The starting design was an antibody Fv sitting against an ArsR family transcriptional regulator from the Terrabacteria group, with both chains gathered around a short target helix and nearby loops.

Target sequence: MHASTHPPAWSEDVVTLAVEVLRVLADPTRLQLAGLLLDEERSVSELAAALGKPTPAVSQHLAKMRMARLVITRKQGTSVLYRVENDHVRQLVTDAIGHVEHLLDDVPAHHRVAGES

Starting Fv: VH: DVQLQESGPSLVKPSQTLSLTCSVTGDVNIFIAWSWIRKFPGNRLEYMGYVNGEGDTSYNPSLKSRISITRDTSKNQYYLDLNSVTTEDTATYYCANSVGSYWGQGTLVTVSA VL: DIVLTQSPATLSVTPGNSVSLSCRASQSVNDSLHWYQQKSHESPRLLIKYADTRLSGIPSRFRGRGRGTRFRLSINSVETEDFGMYFCQQSDEMPWTFGGGTKLEIK

Predicted complex (target, then binder):
Amino acid sequence: MHASTHPPAWSEDVVTLAVEVLRVLADPTRLQLAGLLLDEERSVSELAAALGKPTPAVSQHLAKMRMARLVITRKQGTSVLYRVENDHVRQLVTDAIGHVEHLLDDVPAHHRVAGES
Amino acid sequence: DVQLQESGPSLVKPSQTLSLTCSVTGDVNIFIAWSWIRKFPGNRLEYMGYVNGEGDTSYNPSLKSRISITRDTSKNQYYLDLNSVTTEDTATYYCANSVGSYWGQGTLVTVSA
Amino acid sequence: DIVLTQSPATLSVTPGNSVSLSCRASQSVNDSLHWYQQKSHESPRLLIKYADTRLSGIPSRFRGRGRGTRFRLSINSVETEDFGMYFCQQSDEMPWTFGGGTKLEIK
């Protein structure tokens, strides 16, 4: 039995959901939000301040990410703290950025897009 | 680690433009916003404004059309231009990330004839 | 602009004693109030973000509390390294503003 030599037999539901996750992450702001949430829970206010963007705009991005189950929330008093949903999301974001950083190491330093989220 | 260092002239004449550079080294996230803050004689701090990773700015209204904050991501540098300075612009100028967890050492700029 | 009023302007304390510094906002800033320390010839150092969250490396003797318009920074058992200026700063509404500061000095 050589299943590893065949295309994966994913259900249509899995493929559809996976595409939606990738579609939501295909936005510079949402990718940066995910990066800022890798190491610490943060509020909308802190995320907006860190990115220098209006709070309502960041809240709308976070809502899309939450609906796609990329982030979850926890109430702490009157504050709502965001974090990445799980280690799979953390690894997805980390690998996407890490791959691009490897590609950019072959480019002169003055043209590089350097980043740590 | 991230390190910030301000550079530029220490003396500027009234009516001229004050121009400062913030050089950022270390593991830098180019998408976070970077700020300029100044401290007047007498220990009063004033938030001047920021530039975000897309080049958008937000300025203190008290500085209105006199201030410009820009960035060059290829050099990891952030710039402050303050036009038409007066002696009241004499201060120590700092760059920082917008959440305030990293600060430069500060540079004293004196505005004097 | 949101005005932050810090009191007292100067606080003299013997090392080992505890102090509490006050910051009052002219309108609610929710929890978007931060505390900085600045020693002579140094840059400001963020101690507490969002009213009560200490940054990494900040000693546990520093504690913040408050919400809305009234905020306090407590320092239990003040050490000689704690003397200097303390500023509150709000990030709820642009322009972000600083308080006038409290000078903590040795008695």

All structures and rankings here were in silico predictions, with nothing measured at the bench. Numbering is sequential along each chain.

Heavy-chain A33 made a backbone hydrogen bond to target A50, while heavy-chain V99 and light-chain W96 lay against target A49. Heavy-chain F31 met target Q32, and CDR-H2 covered target G52 and K53. The light chain also engaged target E40, S45, E46, T78 and S79.

The first candidate combined heavy-chain V99T/light-chain S32D. The valine had rested on target A49 and A50, and the serine had grazed target S45. The pair ranked about level with the start and was not kept. The Fv docked differently, with the threonine on target E20 and the aspartate salt-bridged to target K64, so a similar rank concealed a different interface.

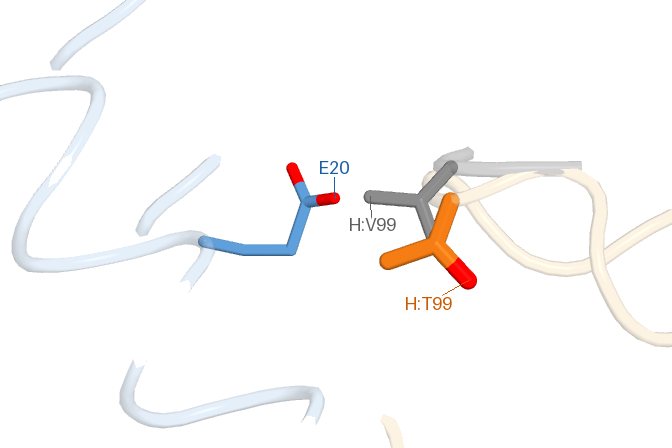
Heavy-chain V99T near target E20, with the old binder laid onto the new pose, the old side chain gray, the new one orange and the target blue. Throughout, dashed lines are the polar contacts of just the one model drawn; some don't hold up in repeat predictions, and the text doesn't count them.

Heavy-chain V99T was then tried alone, putting a hydroxyl on the side chain that touched target A49 and A50. The ranking hardly moved, and valine stayed. Threonine reached the same alanines in a shifted pose, probably because it shares valine's branched shape.

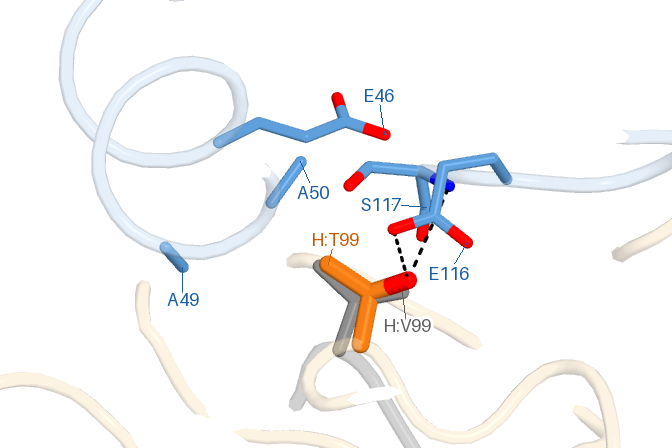
Heavy-chain V99T with nearby target residues, including E46, A49 and A50.

Heavy-chain W34R replaced a tryptophan that had no consistent contact with the target. It ranked better and became the best design so far. Arginine made no lasting contact either, but the pose shifted. Heavy-chain S98 gained a hydrogen bond to the target A49 backbone, while heavy-chain V99 left the alanines and light-chain Y50 lost its bond to the target E46 backbone. The benefit was presumably indirect, perhaps through the positioning of the loops.

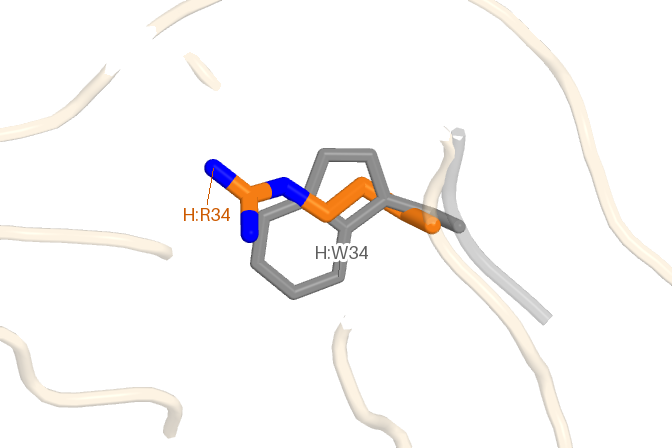
Heavy-chain W34R, with no target residue near enough to draw.

Next, heavy-chain F31I/S98Y changed the ring on target Q32 and the serine newly bonded to target A49. This candidate ranked far worse and gave no reliable docked structure. Losing the ring or crowding the serine's site could each have hurt, but the pair could not separate them.

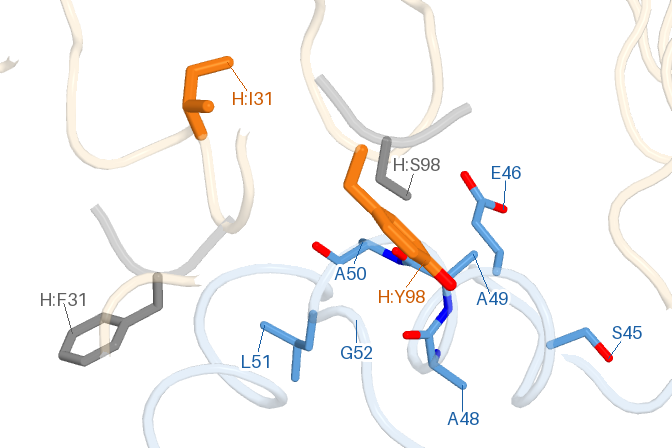
Heavy-chain F31I/S98Y laid onto the earlier pose, near target residues including A49, A50, L51 and G52.

Heavy-chain E54D shortened the acid paired with target K53. It ranked about the same and was dropped. Aspartate preserved the salt bridge, and heavy-chain I32 settled against target A50. Charge apparently mattered more here than reach.

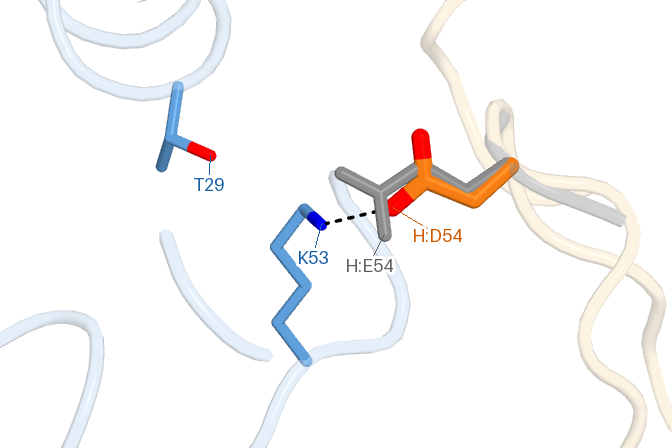
Heavy-chain E54D beside target T29 and K53.

With heavy-chain Y50W, a larger ring replaced the tyrosine lying on target G52. The rank was essentially unchanged, so tyrosine remained. Tryptophan covered the same glycine, heavy-chain V99 returned to target A50, and light-chain Y50 recovered its bond to target E46. Glycine leaves the backbone exposed, and either flat ring seemed able to rest there.

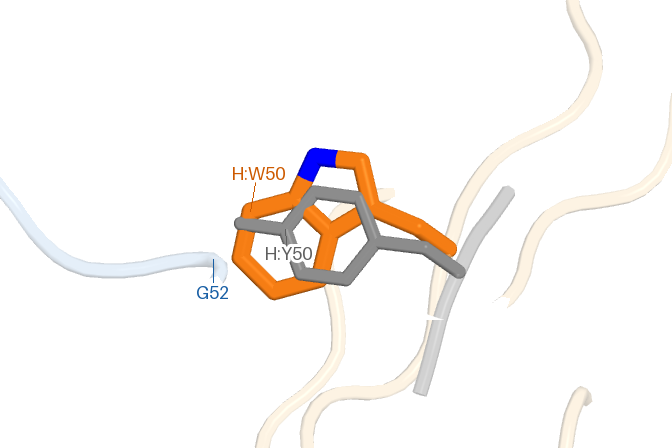
Heavy-chain Y50W at target G52.

Heavy-chain F31N changed only the phenylalanine against target Q32. The result ranked far worse, and the Fv could not be placed with confidence. Although asparagine can hydrogen-bond to glutamine, this site appeared to need a broad nonpolar surface.

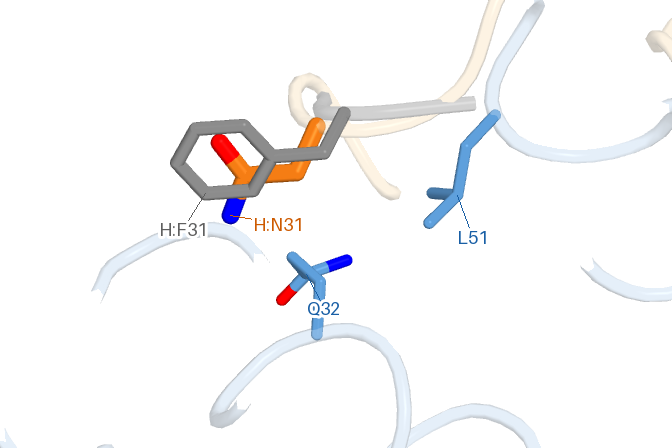
Heavy-chain F31N laid onto the earlier pose, with target Q32 and L51.

In heavy-chain I32M/light-chain K49N, the original isoleucine had only brushed target L36 and A50, whereas the lysine had formed salt bridges with target E40 and E46. The combination ranked far worse, with no dependable pose. Removing the positive charge from an acidic patch was a plausible cause, though the methionine may have contributed.

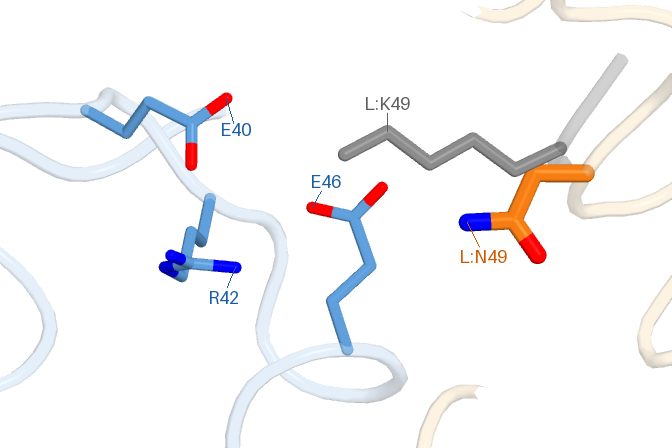
Light-chain K49N with target E40, R42 and E46.

Light-chain D31I put a hydrophobic side chain where aspartate had hydrogen-bonded to target S79. It ranked worse. In the shifted pose, isoleucine merely skimmed target T78 and S79. Heavy-chain I32 gained packing on target A50, and heavy-chain V99 on target A49 and A50, but this apparently did not repay the lost polar contact.

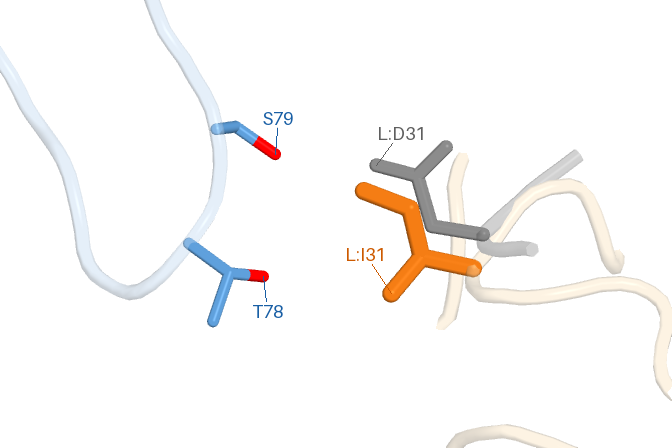
Light-chain D31I next to target T78 and S79.

Heavy-chain G26E/light-chain S91N altered positions that had no regular target contact. Together they ranked better, and both were carried forward. The glutamate remained out of contact and the asparagine just reached target A49, while a pose shift brought heavy-chain V99 onto target A50. These contacts did not clearly explain the gain, and neither mutation could be credited alone.

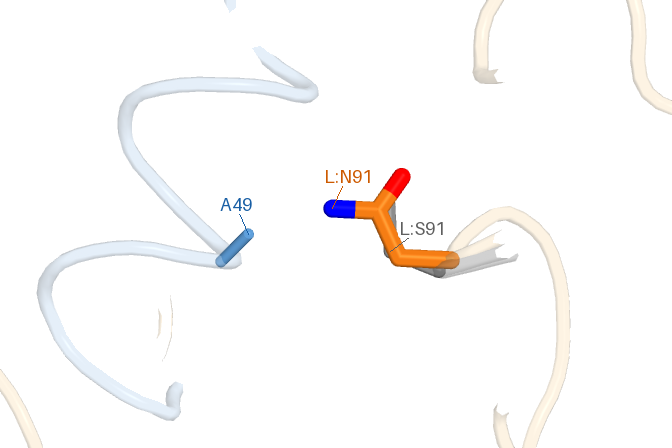
Light-chain S91N near target A49.

Heavy-chain G53L added a side chain at a CDR-H2 glycine that had not engaged the target. This ranked better, giving a new best design so far. Leucine packed against target Q32. Heavy-chain F31 also gained contact with target G35, heavy-chain I32 met target A50, and heavy-chain N52 bonded to the target L51 backbone. The leucine probably filled an open space and helped seat the neighboring loops.

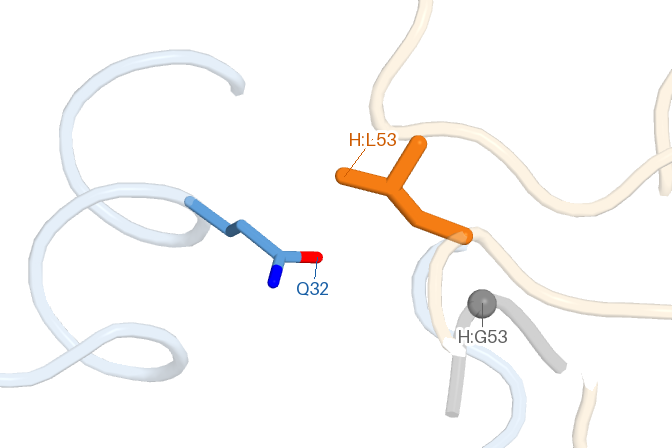
Heavy-chain G53L beside target Q32.

Heavy-chain S98G removed a side chain that by then hydrogen-bonded to the backbone of target A49 and A50. The candidate ranked worse. Glycine held no stable contact, and light-chain Y50 lost its bond to target E46. The missing hydroxyl was the simplest explanation, possibly compounded by a looser loop.

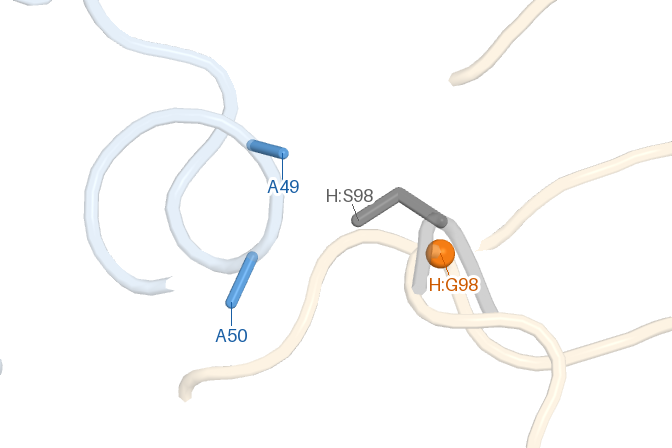
Heavy-chain S98G with target A49 and A50.

Heavy-chain F31G/light-chain Y50L replaced an aromatic residue on each chain. The phenylalanine had been nestled among target Q32, G35, L36 and I97, while the tyrosine lay on target S45 and E46 and bonded to their backbone. This pair ranked far worse. Glycine made only glancing contacts, and leucine kept just the packing on target E46. Heavy-chain N52 gained packing on target G52 but lost its bond to target L51, and heavy-chain E54 lost one to target Q32. Both mutations thinned the interface, so both may have cost something.

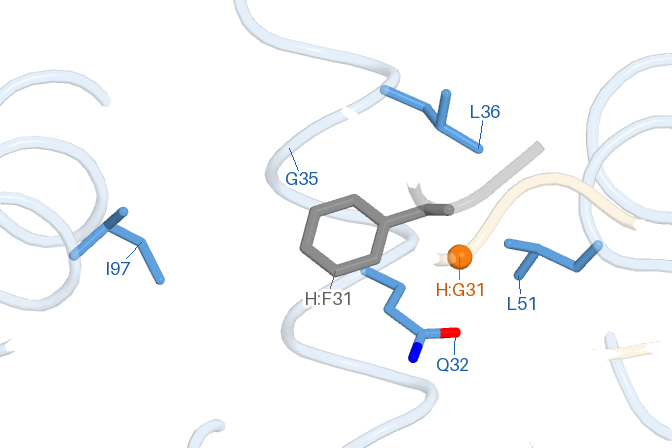
Heavy-chain F31G among target Q32, G35, L36, L51 and I97.

Heavy-chain N52L/light-chain D31T changed the asparagine bonded to the backbone of target L51 and G52, along with the aspartate bonded to target S79. It ranked far worse, and no convincing pose emerged. Leucine's side chain cannot replace an amide's hydrogen bonds, but the light-chain position had already proved sensitive, so the blame remained uncertain.

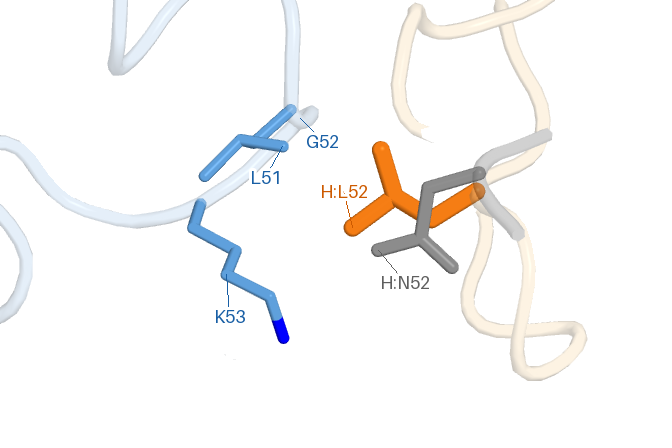
Heavy-chain N52L laid onto the earlier pose, with target L51, G52 and K53.

Heavy-chain S98D introduced a charge where serine bonded to target A49 and A50. This single mutation ranked far worse and left the docking uncertain. Backbone carbonyls near the end of a helix favor hydrogen-bond donors. Aspartate, like glycine, offered no side-chain donor, and its negative charge likely added repulsion.

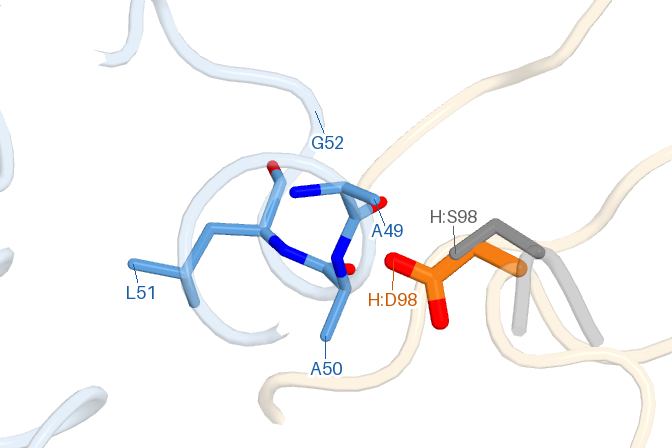
Heavy-chain S98D laid onto the earlier pose, with target A49, A50, L51 and G52.

Light-chain N91T exchanged the asparagine that lightly touched target A49. It ranked on a par with the best design so far and was not adopted. Threonine made no persistent contact, suggesting that the asparagine's touch contributed little.

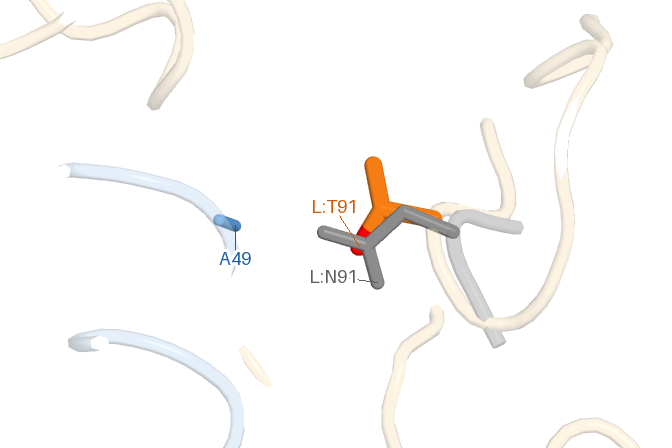
Light-chain N91T near target A49.

The overall best design carried heavy-chain G26E/W34R/G53L and light-chain S91N. It ranked far better than the start, and its interface was predicted with confidence.

Final Fv: VH: DVQLQESGPSLVKPSQTLSLTCSVTEDVNIFIARSWIRKFPGNRLEYMGYVNLEGDTSYNPSLKSRISITRDTSKNQYYLDLNSVTTEDTATYYCANSVGSYWGQGTLVTVSA VL: DIVLTQSPATLSVTPGNSVSLSCRASQSVNDSLHWYQQKSHESPRLLIKYADTRLSGIPSRFRGRGRGTRFRLSINSVETEDFGMYFCQQNDEMPWTFGGGTKLEIK

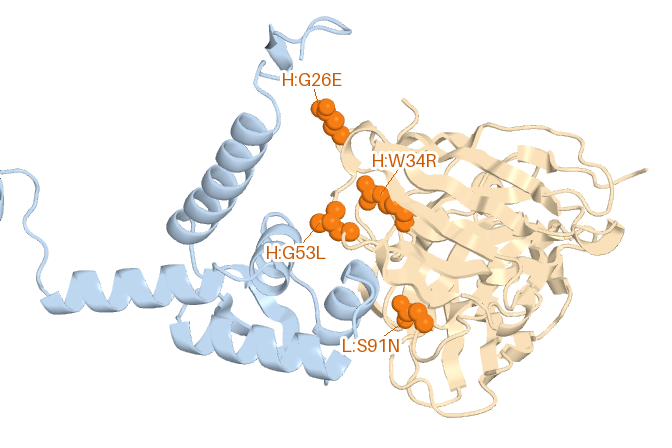
The final complex, with the target pale blue, the binder pale orange and side chains that differ from the start as orange spheres.

For this target, the predictions favored a binder that hydrogen-bonded to the exposed backbone from target A49 to G52, using the heavy-chain A33 backbone and small, neutral polar side chains at heavy-chain S98 and N52. Beside that, they favored an aromatic ring at heavy-chain 31 and leucine at heavy-chain 53 against the target helix carrying Q32, plus aspartate at light-chain 31 facing target S79. Light-chain K49 and Y50 looked worth keeping around target E40, S45 and E46, although each was changed only in a pair. Heavy-chain R34 and the heavy-chain E26/light-chain N91 pair were also favored, despite little or no direct contact.

Conservative swaps were tolerated when tried at heavy-chain 50, 54 and 99 and light-chain 91. The predictions argued against a small or polar residue at heavy-chain 31, against removing the hydroxyl or adding an acid at heavy-chain 98, and against trading interface hydrogen bonds for hydrophobic bulk.